The target is a CbrC family protein from Hujiaoplasma nucleasis.

Target sequence: MQKHFSTKKRYLTDDEKRKRAIEFNEFCLDIEKVDVEEFVKSDIFDETIELKCLDCGFQEEIDYDIVSECWDTFMSDYPVSYCLKCNTSDVVPLDVYNRLKK

Starting nanobody, numbered sequentially along the chain: QVQLVEYGGGSVQAGGYLRLSCVASGSFFSNYIVGWYRQAPGKERELVASINSYGITDYADSVKGRFTISRDNAKNTVYLQMNSLKPEDTAVYYCAARYSPRSRNSYWGQGTQVTVSS

Folding the sequences together gives this model.
């Protein structure tokens, strides 16, 4: 199946993983806290996506995990979200934006 | 992906009350864990209250029974109701949002001052 958009992946060092887990634990509910050293052992990476607003052109690189969780793949072949700047528009992956605007 | 602005800070007498609002713009706010933090001069920032996407809440021991965090996802807003205020509650209050431990970023407001006089 042909992909309509791309993401970027970057694997994290152990120090980066540790910092991230500590920062999350300073933030979250007690029941959601992660074991820092178990988190460091996991095989995780940053995956990001470039999104661009069809209406105003605002573009942002954001974490793909929340985009993919909120994406209804039954309704669309690519994720769609609201624009941070104009708040009422279709924000789409940059690859999709470029195809639609030619 | 989210911009946050705090409202509702001010000065009150001990025993009084205030309600803070954290208003978000951008996508996916209802999916974020949102926390209220405070920082008094010369002290480290501390978590006061948090609420997850399911509405489950947690509180620092120092505020349990006095503060209530809540969210209204239709308005992209999280509230902190602060009752029975004490001078030691004096601080700058920040709201912050984060999706998961894997996320690159937490998003922070600029803060609102709360001052409680004896």
């Amino acid at each position: 199946m042909q992909k309509h958009f791309s993401t970027k992946k970057r694997y994290l060092t152990d120090d980066e993983k540790r910092k991230r887990a500590i920062e999350f634990n300073e933030f979250c509910l007690d029941i959601e806290k992660v074991d820092v050293e178990e988190f460091v052992k996991s095989d995780i990476f940053d995956e990001t996506i470039e999104l661009k607003c069809l209406d105003c052109g605002f573009q942002e690189e954001i974490d793909y995990d929340i985009v993919s969780e909120c994406w209804d793949t039954f309704m669309s072949d690519y994720p769609v979200s609201y624009c941070l700047k104009c708040n009422t528009s279709d924000v789409v992956p940059l690859d999709v934006y470029n195809r639609l605007k030619k | 992906q989210v911009q946050l602005v705090e409202y509702g800070g001010g000065s009150v007498q001990a025993g009084g009350y205030l309600r803070l609002s954290c208003v978000a713009s951008g996508s996916f706010f209802s999916n974020y864990i949102v926390g209220w933090y405070r920082q008094a001069p010369g002290k480290e920032r501390e978590l006061v209250a948090s609420i997850n996407s399911y509405g489950i809440t947690d509180y620092a021991d120092s505020v349990k029974g006095r503060f209530t965090i809540s969210r209204d996802n239709a308005k992209n807003t999280v509230y902190l109701q602060m009752n029975s205020l004490k001078p030691e509650d004096t601080a700058v209050y920040y709201c912050a949002a984060r999706y998961s431990p894997r996320s690159r970023n937490s998003y922070w407001g600029q803060g609102t001052q709360v001052t409680v006089s004896s």

Nothing here is measured in a lab: every structure and outcome is a computed prediction.

## Trial 1: Positions 31 and 32

In the binder's CDR1, Asn31 grazes the target's Ile66 and Cys70, and Tyr32 rests against Ile66. Should we expect N31H with Y32L to leave binding intact, or change it?

Change it, for the worse, the prediction says. No reliable pose emerges. Leucine may fit Ile66 less well than a flat ring does, but either mutation could be responsible.

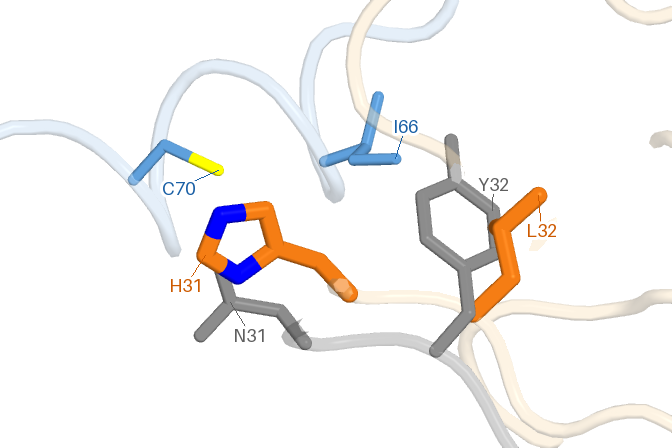
N31H and Y32L beside Ile66 and Cys70, with old side chains gray, new ones orange and target residues blue. Each close-up shows one of several predicted models, with close polar atoms joined by dashes; a bond that most other predictions lack is treated as absent in the text.

## Trial 2: Positions 27 and 32

The binder's Ser27 hydrogen-bonds to the target's Tyr82 backbone, and Tyr32 still lies on Ile66. Does S27D with Y32V help or hurt?

It hurts predicted binding, again leaving the pose uncertain. Aspartate lacks serine's hydrogen-bond donor and valine is much smaller than tyrosine, so both are suspects.

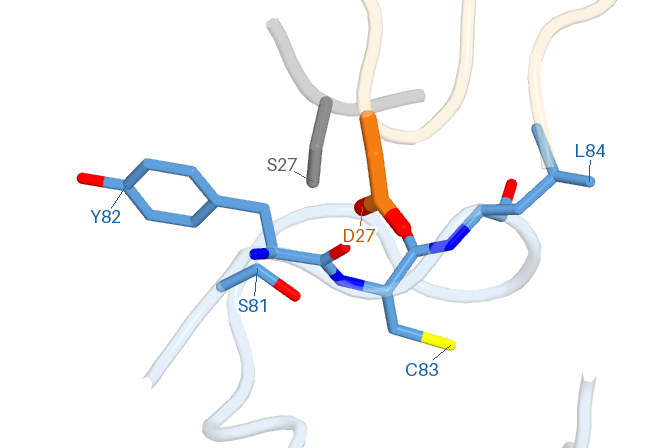
S27D laid onto the earlier pose, near the target's Ser81, Tyr82, Cys83 and Leu84.

## Trial 3: Positions 28 and 58

The binder's Phe28 sits among the target's Ile66, Val67, Cys70 and Ser81. In CDR2, Asp58 bonds to the target's Asp30 backbone, close to that residue's own negative charge. F28Y with D58E: good idea or bad idea?

Good idea: predicted affinity rises, and this becomes the incumbent. Tyr28 keeps the same neighbors, while Glu58 settles against the target's Leu29. Easing repulsion from Asp30 while retaining the ring may explain the gain.

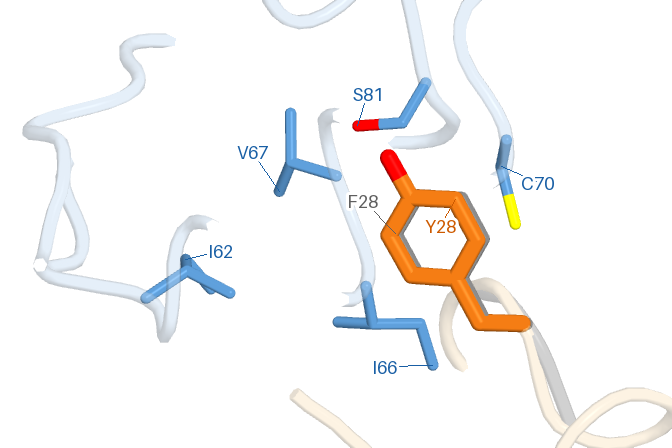
F28Y among the target's Ile62, Ile66, Val67, Cys70 and Ser81.

## Trial 4: Positions 102 and 103

In CDR3, Arg102 lies on the target's Phe39 and Ile44 and bonds to Arg20 and the Phe45 backbone. The binder's Ser103 skims the target's Arg20 and Asp63. Will R102Y with S103R preserve binding or alter it?

Alter it, much for the worse in the model, with no dependable pose. Arg103 would adjoin the binder's Arg104, and the loop may struggle to place both.

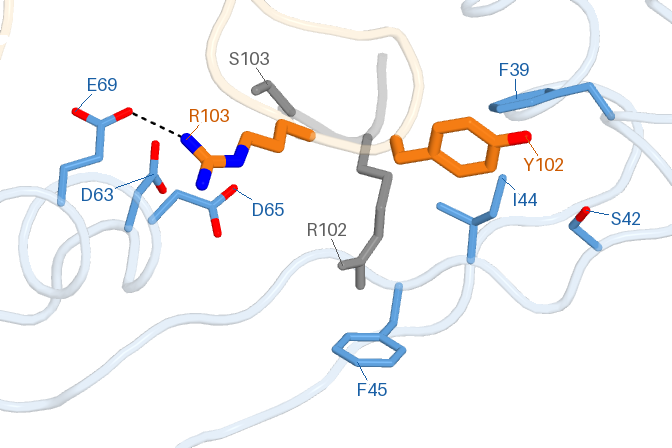
R102Y and S103R near the target's Phe39, Ile44, Phe45, Asp63 and Asp65.

## Trial 5: Positions 32 and 58

The binder's Tyr32 and Glu58 touch the target's Ile66 and Leu29, respectively. Does Y32W with E58I help or hurt?

It hurts predicted binding badly. Both mutations offer hydrophobic surface to hydrophobic partners, yet no trustworthy pose forms. Tryptophan may be too bulky, though Ile58 could also be at fault.

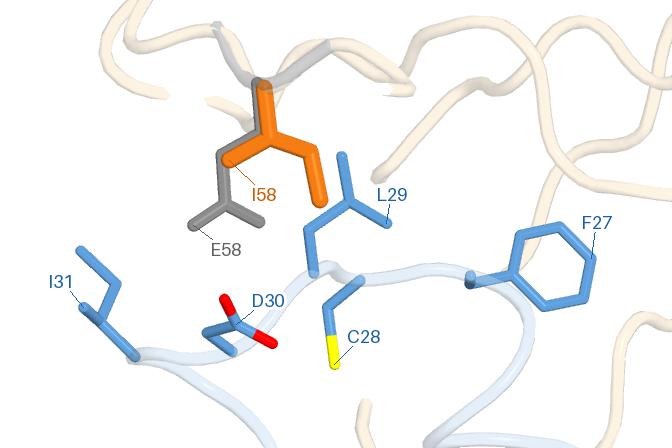
E58I laid onto the earlier pose, near the target's Phe27, Leu29 and Asp30.

## Trial 6: Positions 98, 100 and 104

The binder's Arg98 lies on the target's Phe24 and Phe27, near positively charged Arg20, and Ser100 brushes Phe24 and Asp65. The binder's Arg104 forms salt bridges with the target's Glu61 and Asp63. Are R98Q, S100G and R104L together a good idea?

They make little difference: predicted binding holds steady, and the incumbent stays. Gln98 and Gly100 make no lasting contact, while Leu104 meets the target's Ala21, Phe24 and Phe39. This hydrophobic packing may offset the lost salt bridges.

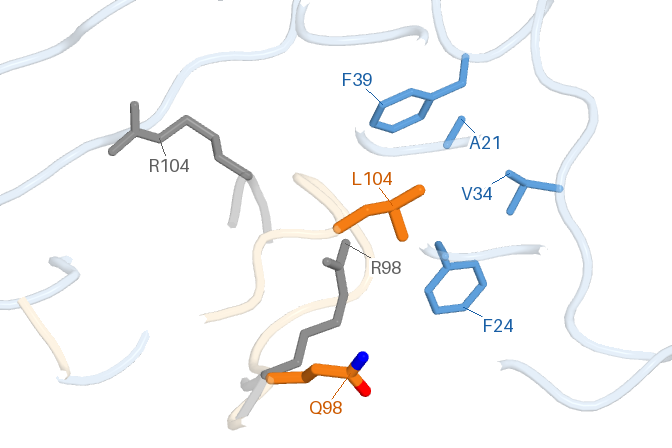
R104L and R98Q, with the old binder laid onto the new pose, near the target's Ala21, Phe24, Val34 and Phe39.

## Trial 7: Positions 99 and 102

The binder's Tyr99 covers the target's Asp65, Ile66 and Glu69, hydrogen-bonding to the last, and Arg102 lies on Phe39 and Ile44. Should Y99R with R102Y leave binding intact?

No, predicted binding falls. Arg99 gains salt bridges to the target's Asp65 and Glu69, and Tyr102 retains the Phe39 and Ile44 contacts. However, binder positions 28 and 99 both lose Ile66, and exposed charge pairs may not repay that lost packing.

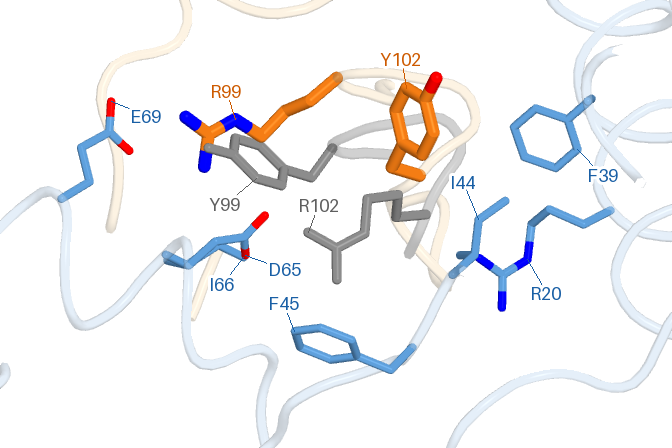
R102Y and Y99R near the target's Phe39, Ile44, Asp65, Ile66 and Glu69.

## Trial 8: Positions 32, 102 and 103

The binder's Tyr32 meets the target's Ile66, Arg102 meets Phe39 and Ile44, and Ser103 grazes Arg20 and Asp63. Do Y32K, R102K and S103E help or hurt?

They hurt sharply in the prediction, and no clear pose remains. Glu103 might be repelled by the target's Asp63, but the loss of the ring at 32 is another candidate.

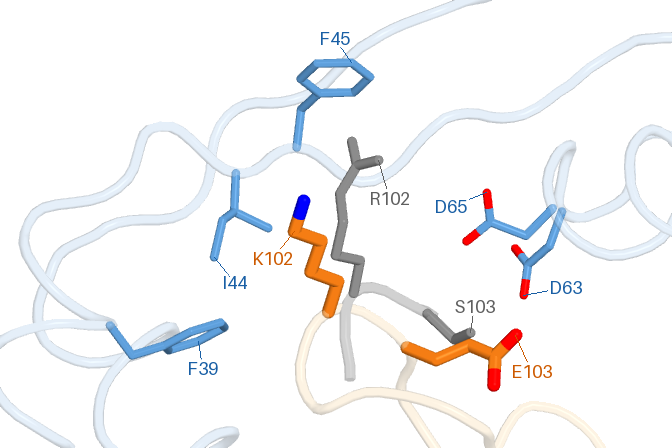
R102K and S103E near the target's Phe39, Ile44, Asp63 and Asp65.

## Trial 9: Positions 102 to 104

The binder's Arg102 rests on the target's Phe39 and Ile44, Ser103 makes only glancing contact, and Arg104 pairs with Glu61 and Asp63. R102Y, S103R and R104S: good idea or bad?

Good idea: predicted affinity rises greatly, giving a new incumbent with a shifted pose. Tyr102 nestles against the target's Phe39, Ser42 and Ile44, and Arg103 reaches Asp43, Phe45 and Asp65. The two also bond backbone to backbone with the target's Phe45 and Glu47, respectively, while Ser104 touches Arg20 and Asp63.

Only R104S separates this design from trial 4. A small residue there probably lets its neighbors line up along the target's strand.

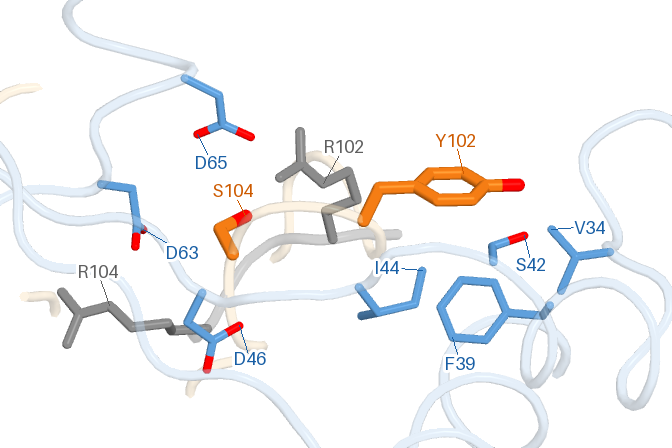
R104S and R102Y near the target's Phe39, Ser42, Ile44, Asp46 and Asp63.

## Trial 10: Positions 102 to 104 again

The binder's Tyr102 and Arg103 now follow the target's strand, and Ser104's backbone bonds to Arg20. Should we expect Y102R, R103S and S104P to change binding?

Yes, greatly for the worse in the model, with no settled pose. The first two mutations undo side chains from the latest gain, and proline may additionally constrain the loop.

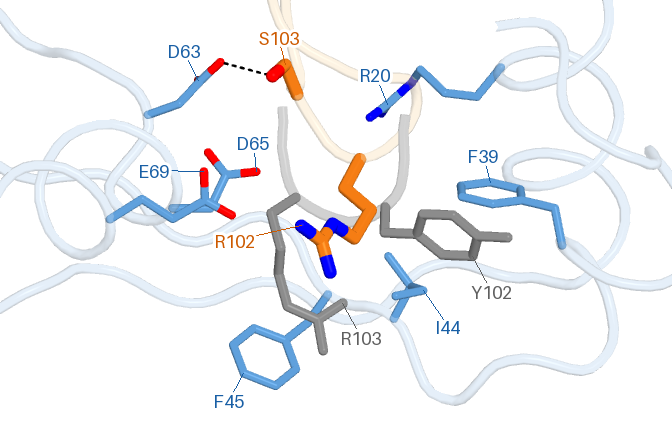
Y102R and R103S near the target's Arg20, Phe39, Ile44, Phe45 and Asp65.

## Trial 11: Positions 26 and 102

The binder's Gly26 brushes the target's Glu60 and Leu84, while Tyr102 fits against Phe39, Ser42 and Ile44. Does G26D with Y102L help or hurt?

It hurts predicted binding severely, and the pose becomes uncertain. Asp26 could be repelled by the target's Glu60, and leucine may not fill the ring's place.

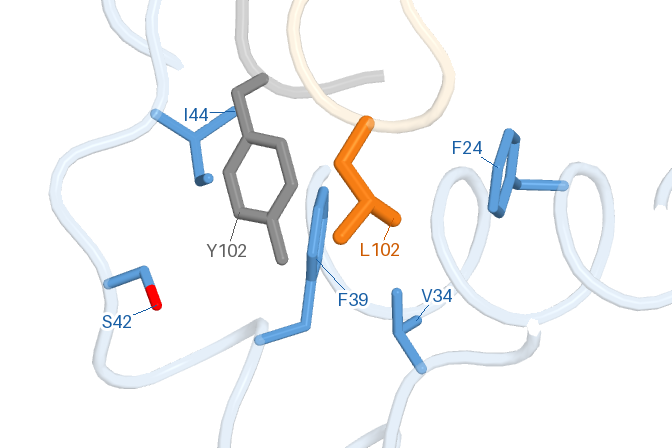
Y102L laid onto the earlier pose, near the target's Phe39, Ser42 and Ile44.

## Trial 12: Positions 96, 98 and 99

The binder's Ala96 has no stable partner. Arg98 lies on the target's Phe24, Phe27 and Cys28 and pairs with Glu32, while Tyr99 covers Asp65 and Ile66. Are A96S, R98Q and Y99S a good idea?

A bad one: predicted binding drops steeply. Ser96 and Gln98 only skim the target's Phe27, although Ser99 still touches Ile66 and bonds to Asp65. Thinner packing is a likely cost, but R98Q is tolerated in trial 6's different setting.

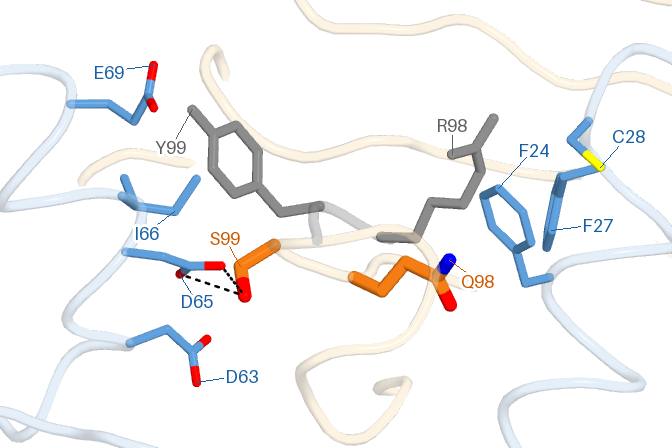
Y99S and R98Q near the target's Phe24, Phe27, Asp65 and Ile66.

## Trial 13: Positions 28, 99 and 102

The binder's Tyr28 spans the target's Ile62, Ile66, Val67, Cys70 and Ser81. Tyr99 covers Asp65 and Ile66, and Tyr102 adjoins Phe39 and Ile44. Will Y28L, Y99G and Y102L leave binding intact?

No, the computed result is far worse. Leu28 keeps only the target's Ile66 and Val67, Gly99 scarcely makes contact, and Leu102 lies on Phe24 and Phe39, losing the backbone bond to Phe45. The smaller residues probably leave these surfaces poorly covered.

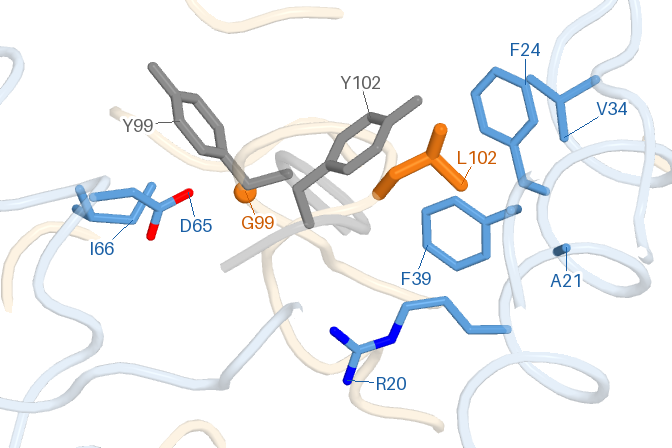
Y102L and Y99G near the target's Phe24, Phe39, Asp65 and Ile66.

## Trial 14: Positions 100 and 105

The binder's Ser100 grazes the target's Asp65, and Asn105 lightly touches Arg20 and Asp46. Does S100N with N105Q help or hurt?

It helps predicted binding, and the variant becomes the incumbent. Asn100 hydrogen-bonds to the target's Asp65, Gln105 remains peripheral, and Tyr28 gains a bond to the target's Ser81. Asparagine's longer reach is a plausible reason, though neither mutation is tried alone.

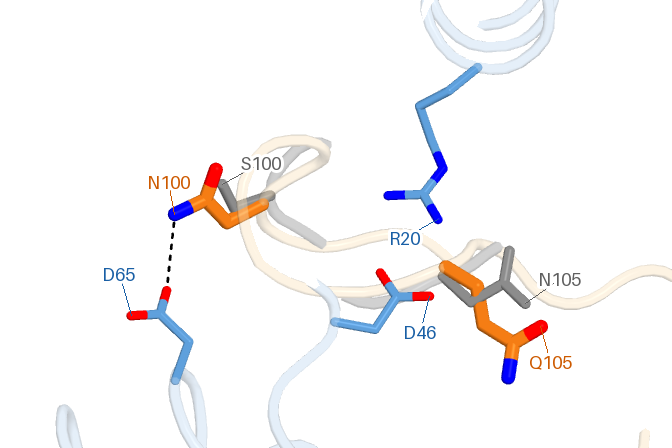
N105Q and S100N beside the target's Arg20, Asp46 and Asp65.

## Trial 15: Positions 104 and 106

The binder's Ser104 contacts the target's Arg20 and Asp63, while Ser106 bonds to Glu23 and touches Phe27. S104R with S106T: good idea or bad?

Bad idea: predicted affinity plunges. Arg104 merely grazes the target's Arg20, and Thr106 keeps Phe27 but loses Glu23. The adjacent arginines of trial 4 are back, again suggesting a poor fit, although Thr106 may contribute.

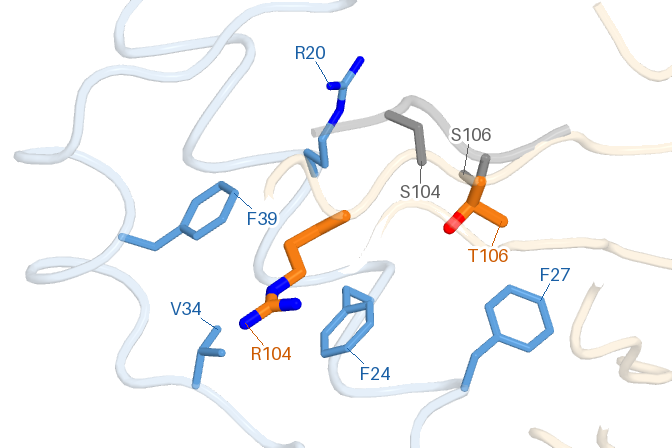
S104R and S106T, with the old binder laid onto the new pose, near the target's Arg20, Phe24 and Phe27.

## Trial 16: Positions 27, 100 and 101

The binder's Ser27 bonds to the target's Glu60 and Asn100 to Asp65, while Pro101 tucks against Arg20, Phe24 and Phe39. Should S27K, N100Y and P101V preserve binding or change it?

Change it, much for the worse by prediction. Lys27 gains a salt bridge to the target's Glu60, but Tyr100 and Val101 hardly touch the target, and Tyr28 loses Val67 and Ser81. Disturbing CDR3 probably outweighs the new charge pair.

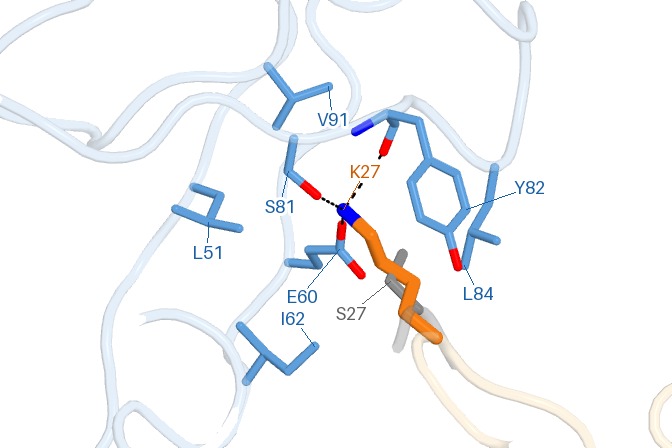
S27K near the target's Glu60, Ile62, Ser81, Tyr82 and Leu84.

## What this target wants

The best design comes from trial 14 and carries F28Y, D58E, S100N, R102Y, S103R, R104S and N105Q. It has a confidently modelled interface and far better predicted binding than the start.

Final sequence: QVQLVEYGGGSVQAGGYLRLSCVASGSYFSNYIVGWYRQAPGKERELVASINSYGITEYADSVKGRFTISRDNAKNTVYLQMNSLKPEDTAVYYCAARYNPYRSQSYWGQGTQVTVSS

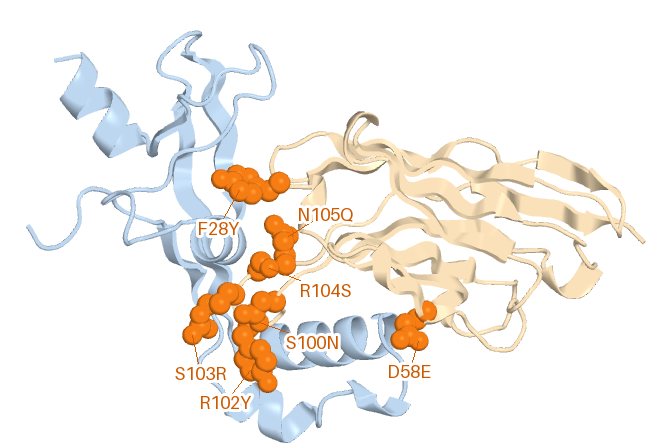
The final complex, with the target pale blue, the binder pale orange and side chains that differ from the start as orange spheres.

The predictions favor tyrosines at binder positions 28, 32 and 99 around the target's Ile66, with Arg98 and Pro101 covering the patch formed by the target's Phe24, Phe27 and Phe39. Along the target's strand at Phe45 to Glu47, they favor Tyr102 and Arg103 followed by a small Ser104. Asn100 offers a hydrogen-bond donor to the target's Asp65, and Glu58 rests on its Leu29.

They disfavor arginines at both 103 and 104, and giving up packing for salt bridges, however acidic the target looks. Every variant replacing Tyr32, Tyr99 or an established Tyr102 fares worse, though always alongside other mutations, so these lessons apply most firmly to the combinations tried.